# Fitting a minibinder to a sea urchin speriolin domain

The binder covered a mostly helical surface on a speriolin C-terminal domain-containing protein from Euechinoidea. A tryptophan, a leucine and isoleucines formed a hydrophobic patch there, bordered by charged side chains. Further along lay an aspartate, a tyrosine and a cysteine. The 77-residue minibinder laid two helices across this surface.

Target sequence: MASPDTIIFGEVAFQLERVVLSRVFRGGSKQLTGYTLSNMEKMIQSHYDNHERPMLGRQLDEIEGELHMCGWDRDYHPGLVAHLIKKFGTFPTNTKAKSAARKRGWTEPQALKEEVLWRIPKEYIHDMIIILDCFFYLSEKYNISLFTW

Starting binder: MRDDDDDDDRRERRRFLRKRLESAEKLYEKAKKAVKKLKEDGDGDGDDDDEDKLQKVKDFAEVLFDYIAELARRMRR

This is the structural model for those sequences.
């Protein structure tokens, strides 16, 4: 069972997944229940018709280019995100996540980066830097709040 | 349509590389200070907790050092 102190590792991965999915599927006609970073391309092909697929495909290509700039490996990191969410869990609600962030002083990207990287097991540090850099890039570009900023 | 789009993409990539490098350098400096402090505090104590803490911070600094070196190489392009 994940402790409250380690939930942030899964929550960061979860927040990045949510942002990427929202960018890929913006303007689309379907709910995103069950969508993951690993299955997005499959969902575009299986749940959307020829009218929507080109738009979603372009939005997927756009976001993957942006992630690649941050060091993202499209063949590896989606699976790692799923693993981190499963291993460390997520907060039950956005309200709980925001409350925890305020309590811990995670009020800006550098503070969150320090909290996460200082505490995460060694084997994840390199890839968590990439995940955090991806999220901070997208958050700034698209004005998306992770927690309280 | 010309190289203008490519130039804008290149500038965006370099600007973001610079932000990443600055952020990683701040973290690295904090990690180095923490290593120094833990060595000074732990020399007289020998606490297992302090030893594990020191090793964790050393590992973190090593990853940051390698990451900074990689970003610096990309910036020179």

All structures and outcomes here came from computation, not from an assay. Each round changed the binder and was compared with the template, the best design up to that point.

## The first helix and the target's aspartate

Round 1 made the changes E12D/F16A. Binder E12 had hydrogen-bonded to and rested against target Y137 and formed a salt bridge with target K141, while binder F16 lay against target C70, D133 and Y137. The pair was predicted to be strongly deleterious, and no reliable binding arrangement emerged. Aspartate has a shorter reach than glutamate and alanine leaves a ring's space empty, so either could have been responsible.

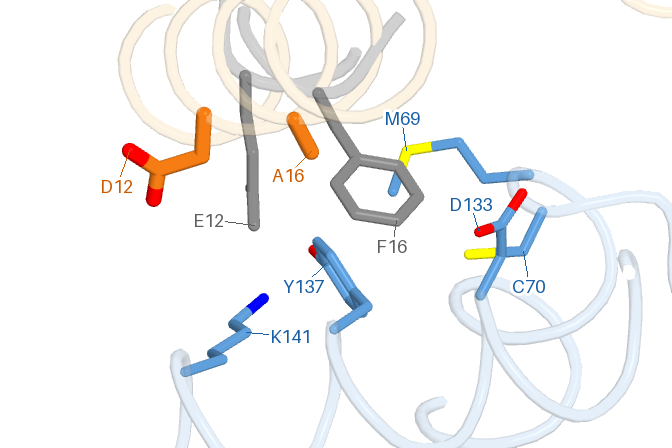
E12D and F16A are shown near target C70, D133, Y137 and K141, with old side chains gray, new ones orange and target residues blue. Here and below, any dashes link polar atoms that lie close in one sampled model; the text goes by what most predictions agree on, which may be fewer bonds.

Round 2 tried R20L/K30N. Binder R20 had sat against target C70 and D133, formed a salt bridge with D133 and hydrogen-bonded to the backbone of target M69 and C70. Binder K30 had paired with target E114. The variant ranked far lower and could not be placed with confidence. Both changes removed a positive charge facing an acidic residue, a plausible cost that could not be divided between them.

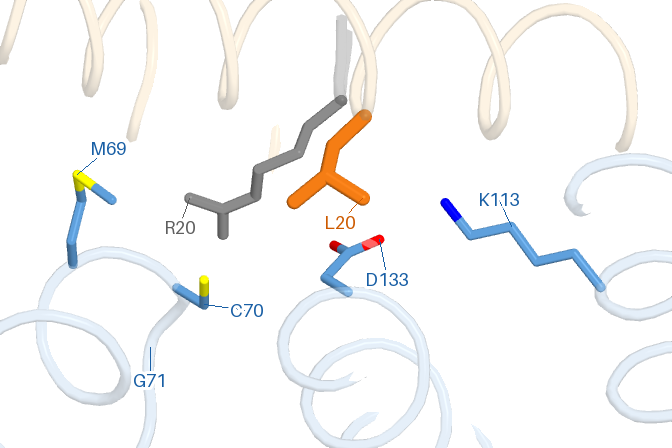
R20L is shown near target M69, C70 and D133, with the variant laid onto the template's pose.

Round 3 introduced Y67W on the second helix, where the tyrosine had touched target I129 and hydrogen-bonded to target D133. The change was predicted to be neutral, and the starting design remained the template. Tryptophan kept the I129 contact without the hydrogen bond, suggesting that the bond was dispensable with a large ring in place.

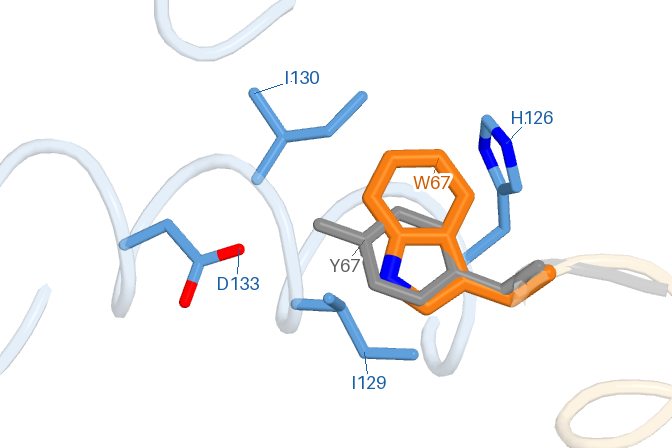
Y67W is shown beside target H126, I129 and D133.

## Around the target's tryptophan and its charged border

Round 4 made A31K, replacing a first-helix alanine that lay against target W118. This was computed to be highly unfavorable, and the complex had no dependable pose. A long, charged lysine probably could not fit where a methyl group had met the ring.

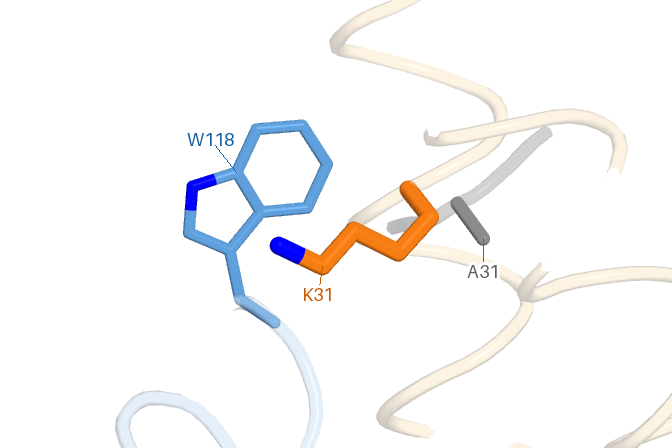
A31K is shown next to target W118.

Round 5 combined D59E/R74P on the second helix. Binder D59 had rested on target K122 and formed a salt bridge with it, whereas binder R74 only grazed target M69. Together the changes were predicted to weaken binding greatly, leaving the binder's placement uncertain. Glutamate preserved the charge and proline tends to disrupt helices, which made R74P the likelier cause, although neither was tested alone.

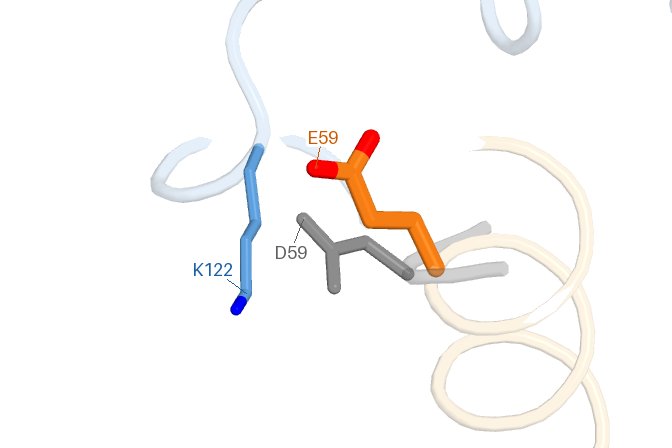
D59E is shown with target K122.

In round 6 the changes were L27V/V57I. Binder L27 had lain against target K113 and E114, and binder V57 against target W118. The design ranked lower, without a trustworthy pose. Both swaps stayed hydrophobic, so shape may have mattered: valine branches closer to the backbone than leucine, and isoleucine needs more room than valine.

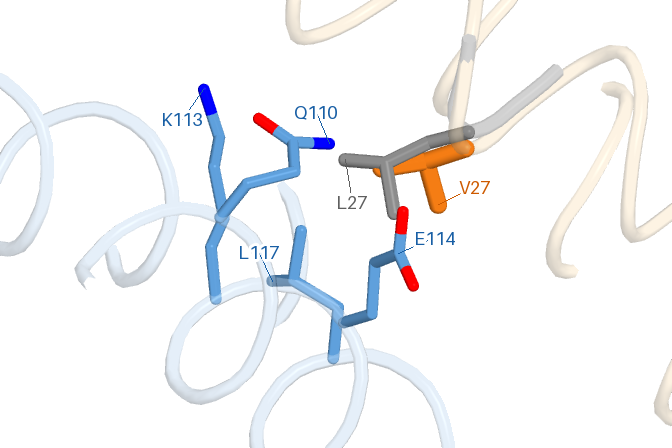
L27V is shown near target Q110, K113, E114 and L117.

Round 7 tested Y67L/R74I, replacing the tyrosine that met target I129 and D133 and the arginine that brushed target M69. The combination was computed to be unfavorable, and its binding arrangement was unresolved. Since tryptophan had been tolerated at binder position 67, losing the broad ring seemed a better explanation than losing the hydrogen bond. Isoleucine at position 74 could also have contributed.

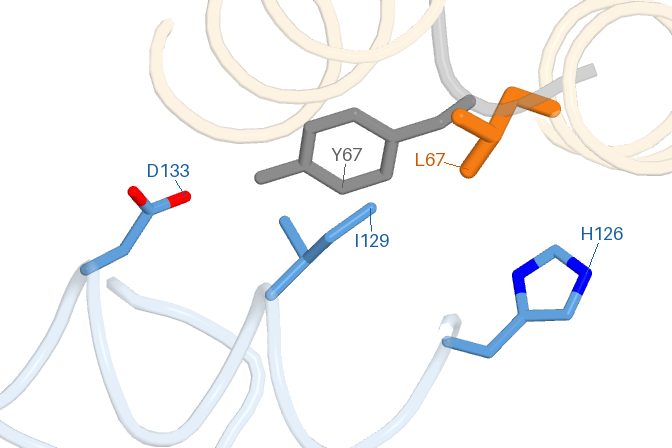
Y67L is shown beside target H126, I129 and D133.

Round 8 paired S23N/A34F on the first helix. Binder S23 had hydrogen-bonded to target Q110 and K113, also using its backbone to reach Q110, and binder A34 had touched target W118. A large weakening of binding was predicted, with no convincing placement. Both replacements added bulk where small residues had approached the target closely, so crowding at either site was plausible.

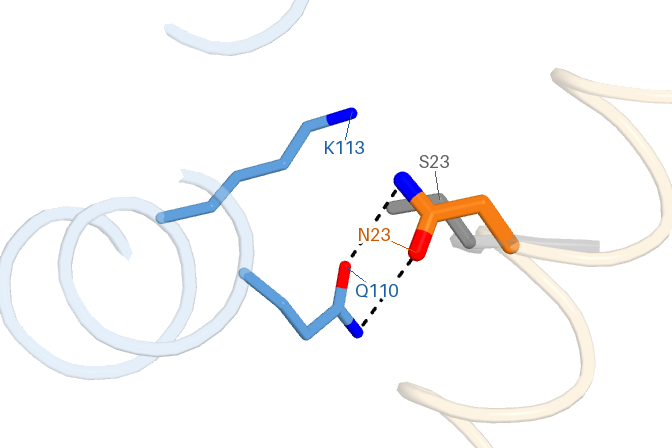
S23N is shown with target Q110 and K113.

## The hydrophobic patch and the acidic edge

Round 9 made F60R. The binder's phenylalanine had sat on the patch formed by target L117, W118 and I125. Arginine ranked about level with it and was not carried forward. The new side chain still touched I125 and hydrogen-bonded to the backbone of target L117 and I120, but no longer lay against W118. Binder A34 and V57 also lost their W118 contacts. The new polar bonds may have offset the lost packing.

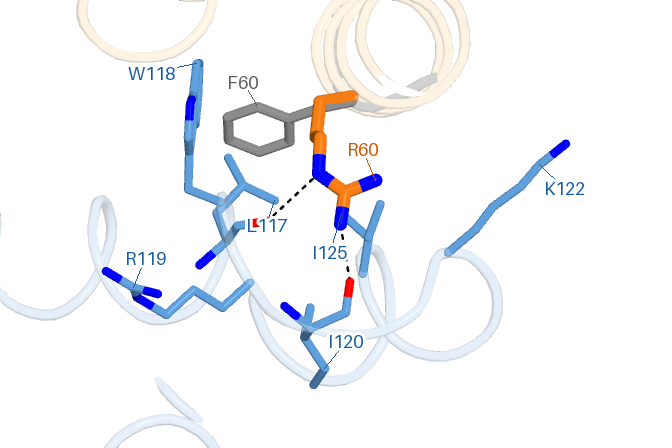
F60R is shown among target L117, W118, I120 and I125.

Round 10 introduced K19G at a first-helix lysine that had formed a salt bridge with target E140. The change was predicted to be deleterious, and the binder had no well-defined position. Glycine cannot pair with the acid and also makes a helix more flexible, and either effect could explain the result.

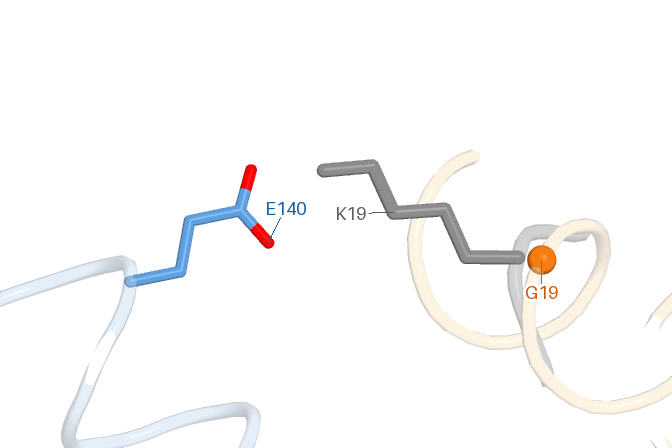
K19G is shown opposite target E140.

Round 11 tried F60L, again replacing the ring that met target L117, W118 and I125. It was predicted to strengthen binding greatly, and this design became the template. Leucine kept all three partners, while binder L27 left target K113 and gained contacts with L117 and W118. The smaller side chain may have let both helices settle onto the patch. An imperfect fit for phenylalanine would also help explain why arginine had matched it.

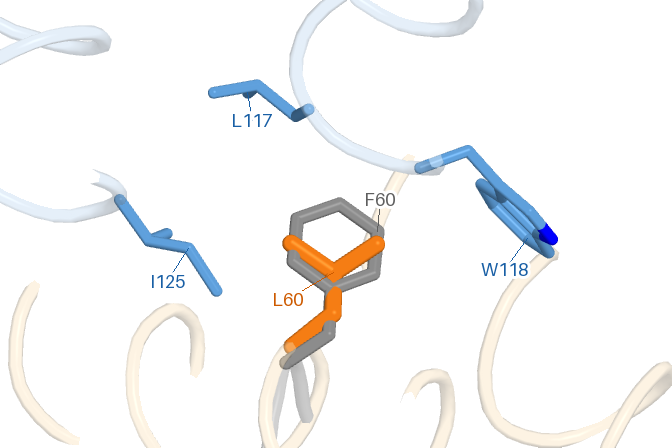
F60L is shown against target L117, W118 and I125.

## Along the first helix

Round 12 made R20V on the F60L template, removing the arginine that had bonded to target D133 and the backbone of target M69 and C70. The variant ranked much lower and yielded no credible pose. This change stood alone, so the loss could be assigned to position 20. A short hydrocarbon can supply neither the charge nor the hydrogen bonds, a likely reason that also applied to the earlier leucine.

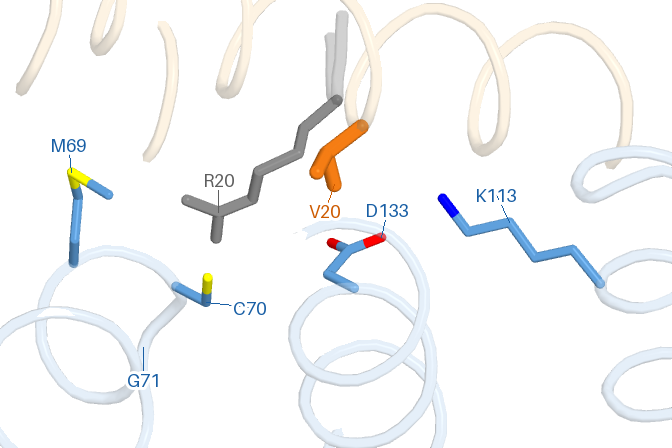
R20V is shown near target M69, C70 and D133, with the variant superimposed on the template's pose.

Round 13 combined R20I/V57A, replacing the same arginine and the binder valine that touched target W118. The outcome was computed to be very unfavorable, and no contacts could be read reliably. Isoleucine shared valine's inability to make the arginine's polar bonds. That might have been enough, so the effect of shrinking position 57 remained unknown.

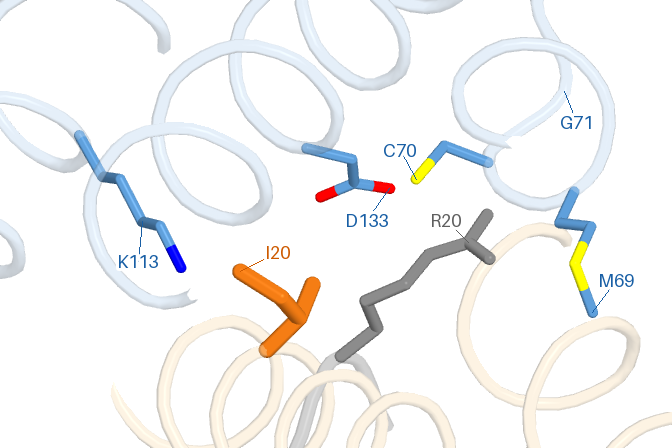
R20I is shown near target M69, C70, G71 and D133.

Round 14 tested F16Y/K26E. Binder F16 had rested on target C70, D133 and Y137, and binder K26 on target Q110. The pair was predicted to be beneficial and joined F60L in the template. Binder Y16 kept the ring contacts and added hydrogen bonds to the backbone of D133 and Y137, while binder E26 stayed against Q110 and gained a hydrogen bond to it. Elsewhere, binder E12 lost its salt bridge with target K141, and binder L27 moved from target L117 and W118 back to K113. The added hydrogen bonds may have driven the gain, but neither change could be credited separately.

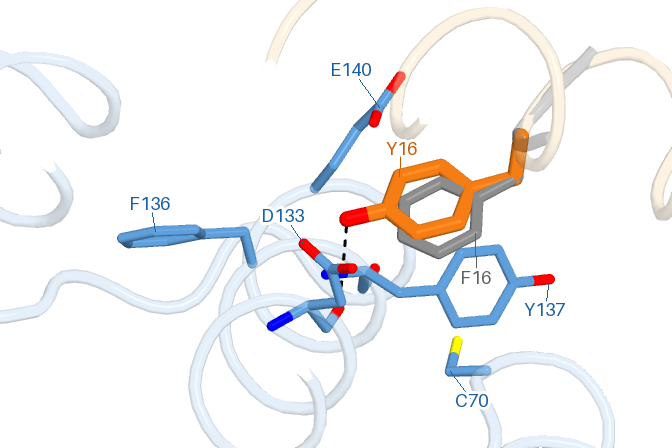
F16Y is shown among target C70, D133, F136, Y137 and E140.

## The periphery and the first helix's contact face

Round 15 made D5L/E22P, in the binder's N-terminal loop and first helix respectively. Neither original residue had kept a steady contact with the target. The design was predicted to bind far more weakly and lacked a reliable pose. Lost contacts did not explain this, but proline may have distorted the helix between binder R20 and S23. A contribution from D5L could not be excluded.

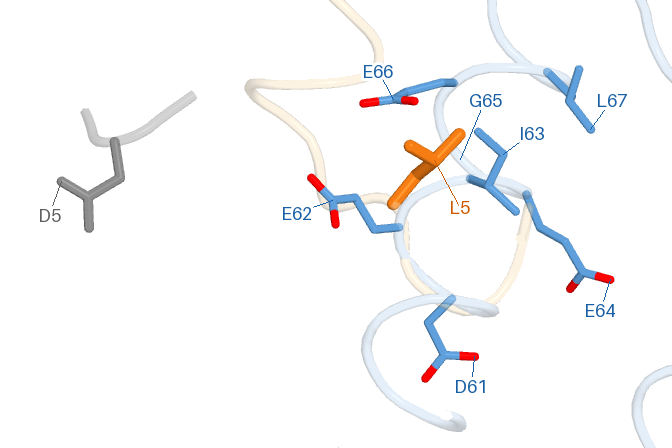
D5L is shown with target residues D61 to L67, with the variant laid onto the template's pose.

Round 16 introduced L71I at a second-helix position with no lasting target contact. It ranked lower than the template. Isoleucine made no steady contact either. Binder K56 lost its contact with target R119, while binder E12 regained target K141 and binder A34 touched target W118. These shifts offered no clear explanation, though isoleucine's branching near the backbone may have suited the helix less well.

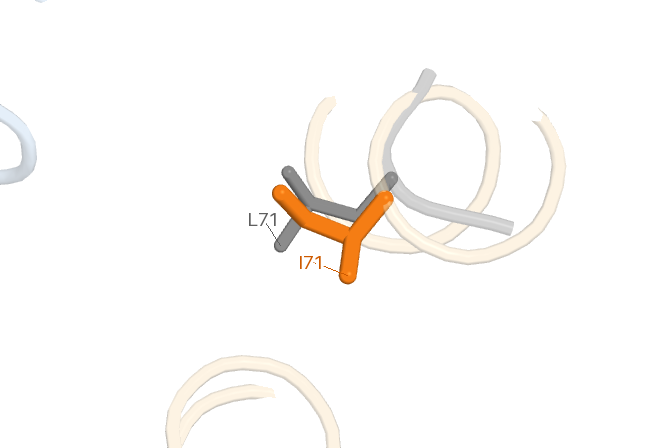
L71I is shown with no target residue close enough to be drawn.

Round 17 tried R20I/L27I. Binder R20 had bonded to target M69, C70 and D133, and binder L27 had lain against target Q110, K113 and E114. The changes were predicted to be severely deleterious, and the complex could not be modelled with confidence. Losing the arginine's polar bonds was again a likely cause, leaving the effect of L27I undetermined.

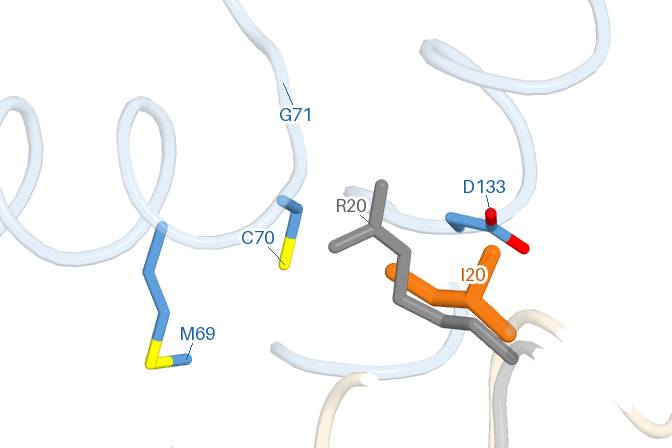
R20I is shown near target M69, C70 and D133, with the variant overlaid on the template's pose.

## The whole interface

The best design was the template from round 14, carrying F16Y/K26E/F60L. It ranked far higher than the starting binder, and its interface was predicted with confidence.

Final binder: MRDDDDDDDRRERRRYLRKRLESAEELYEKAKKAVKKLKEDGDGDGDDDDEDKLQKVKDLAEVLFDYIAELARRMRR

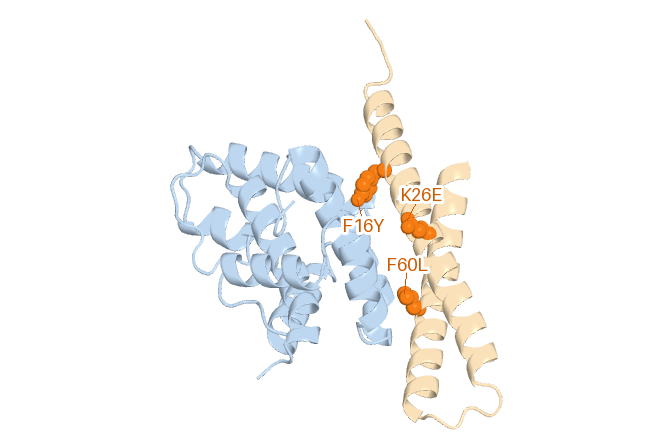
The whole final complex is shown with the target pale blue, the binder pale orange and the side chains that differ from the start as orange spheres.

The predictions favored a binder that joined a polar anchor to a closely fitted hydrophobic patch. The anchor was arginine at binder position 20, bonded to target D133 and the backbone of target M69 and C70. On the patch of target L117, W118 and I125, leucine at binder position 60 clearly outranked phenylalanine and gave the largest predicted gain.

Around these sites, the predictions favored lysine at binder position 19 facing target E140, a small residue at 31, and tyrosine or tryptophan at 67 over target I129. Tyrosine at 16 and glutamate at 26 were supported only as a pair. The best design also retained binder S23 at target Q110 and K113, and salt bridges from binder K30 and D59 to target E114 and K122, although none was tested alone.

The predictions argued against aliphatic replacements for binder R20, lysine at 31, glycine at 19 and isoleucine at 71. Less certainly, because the evidence came from paired changes, they also discouraged prolines within the helices and extra bulk at positions 23 and 34.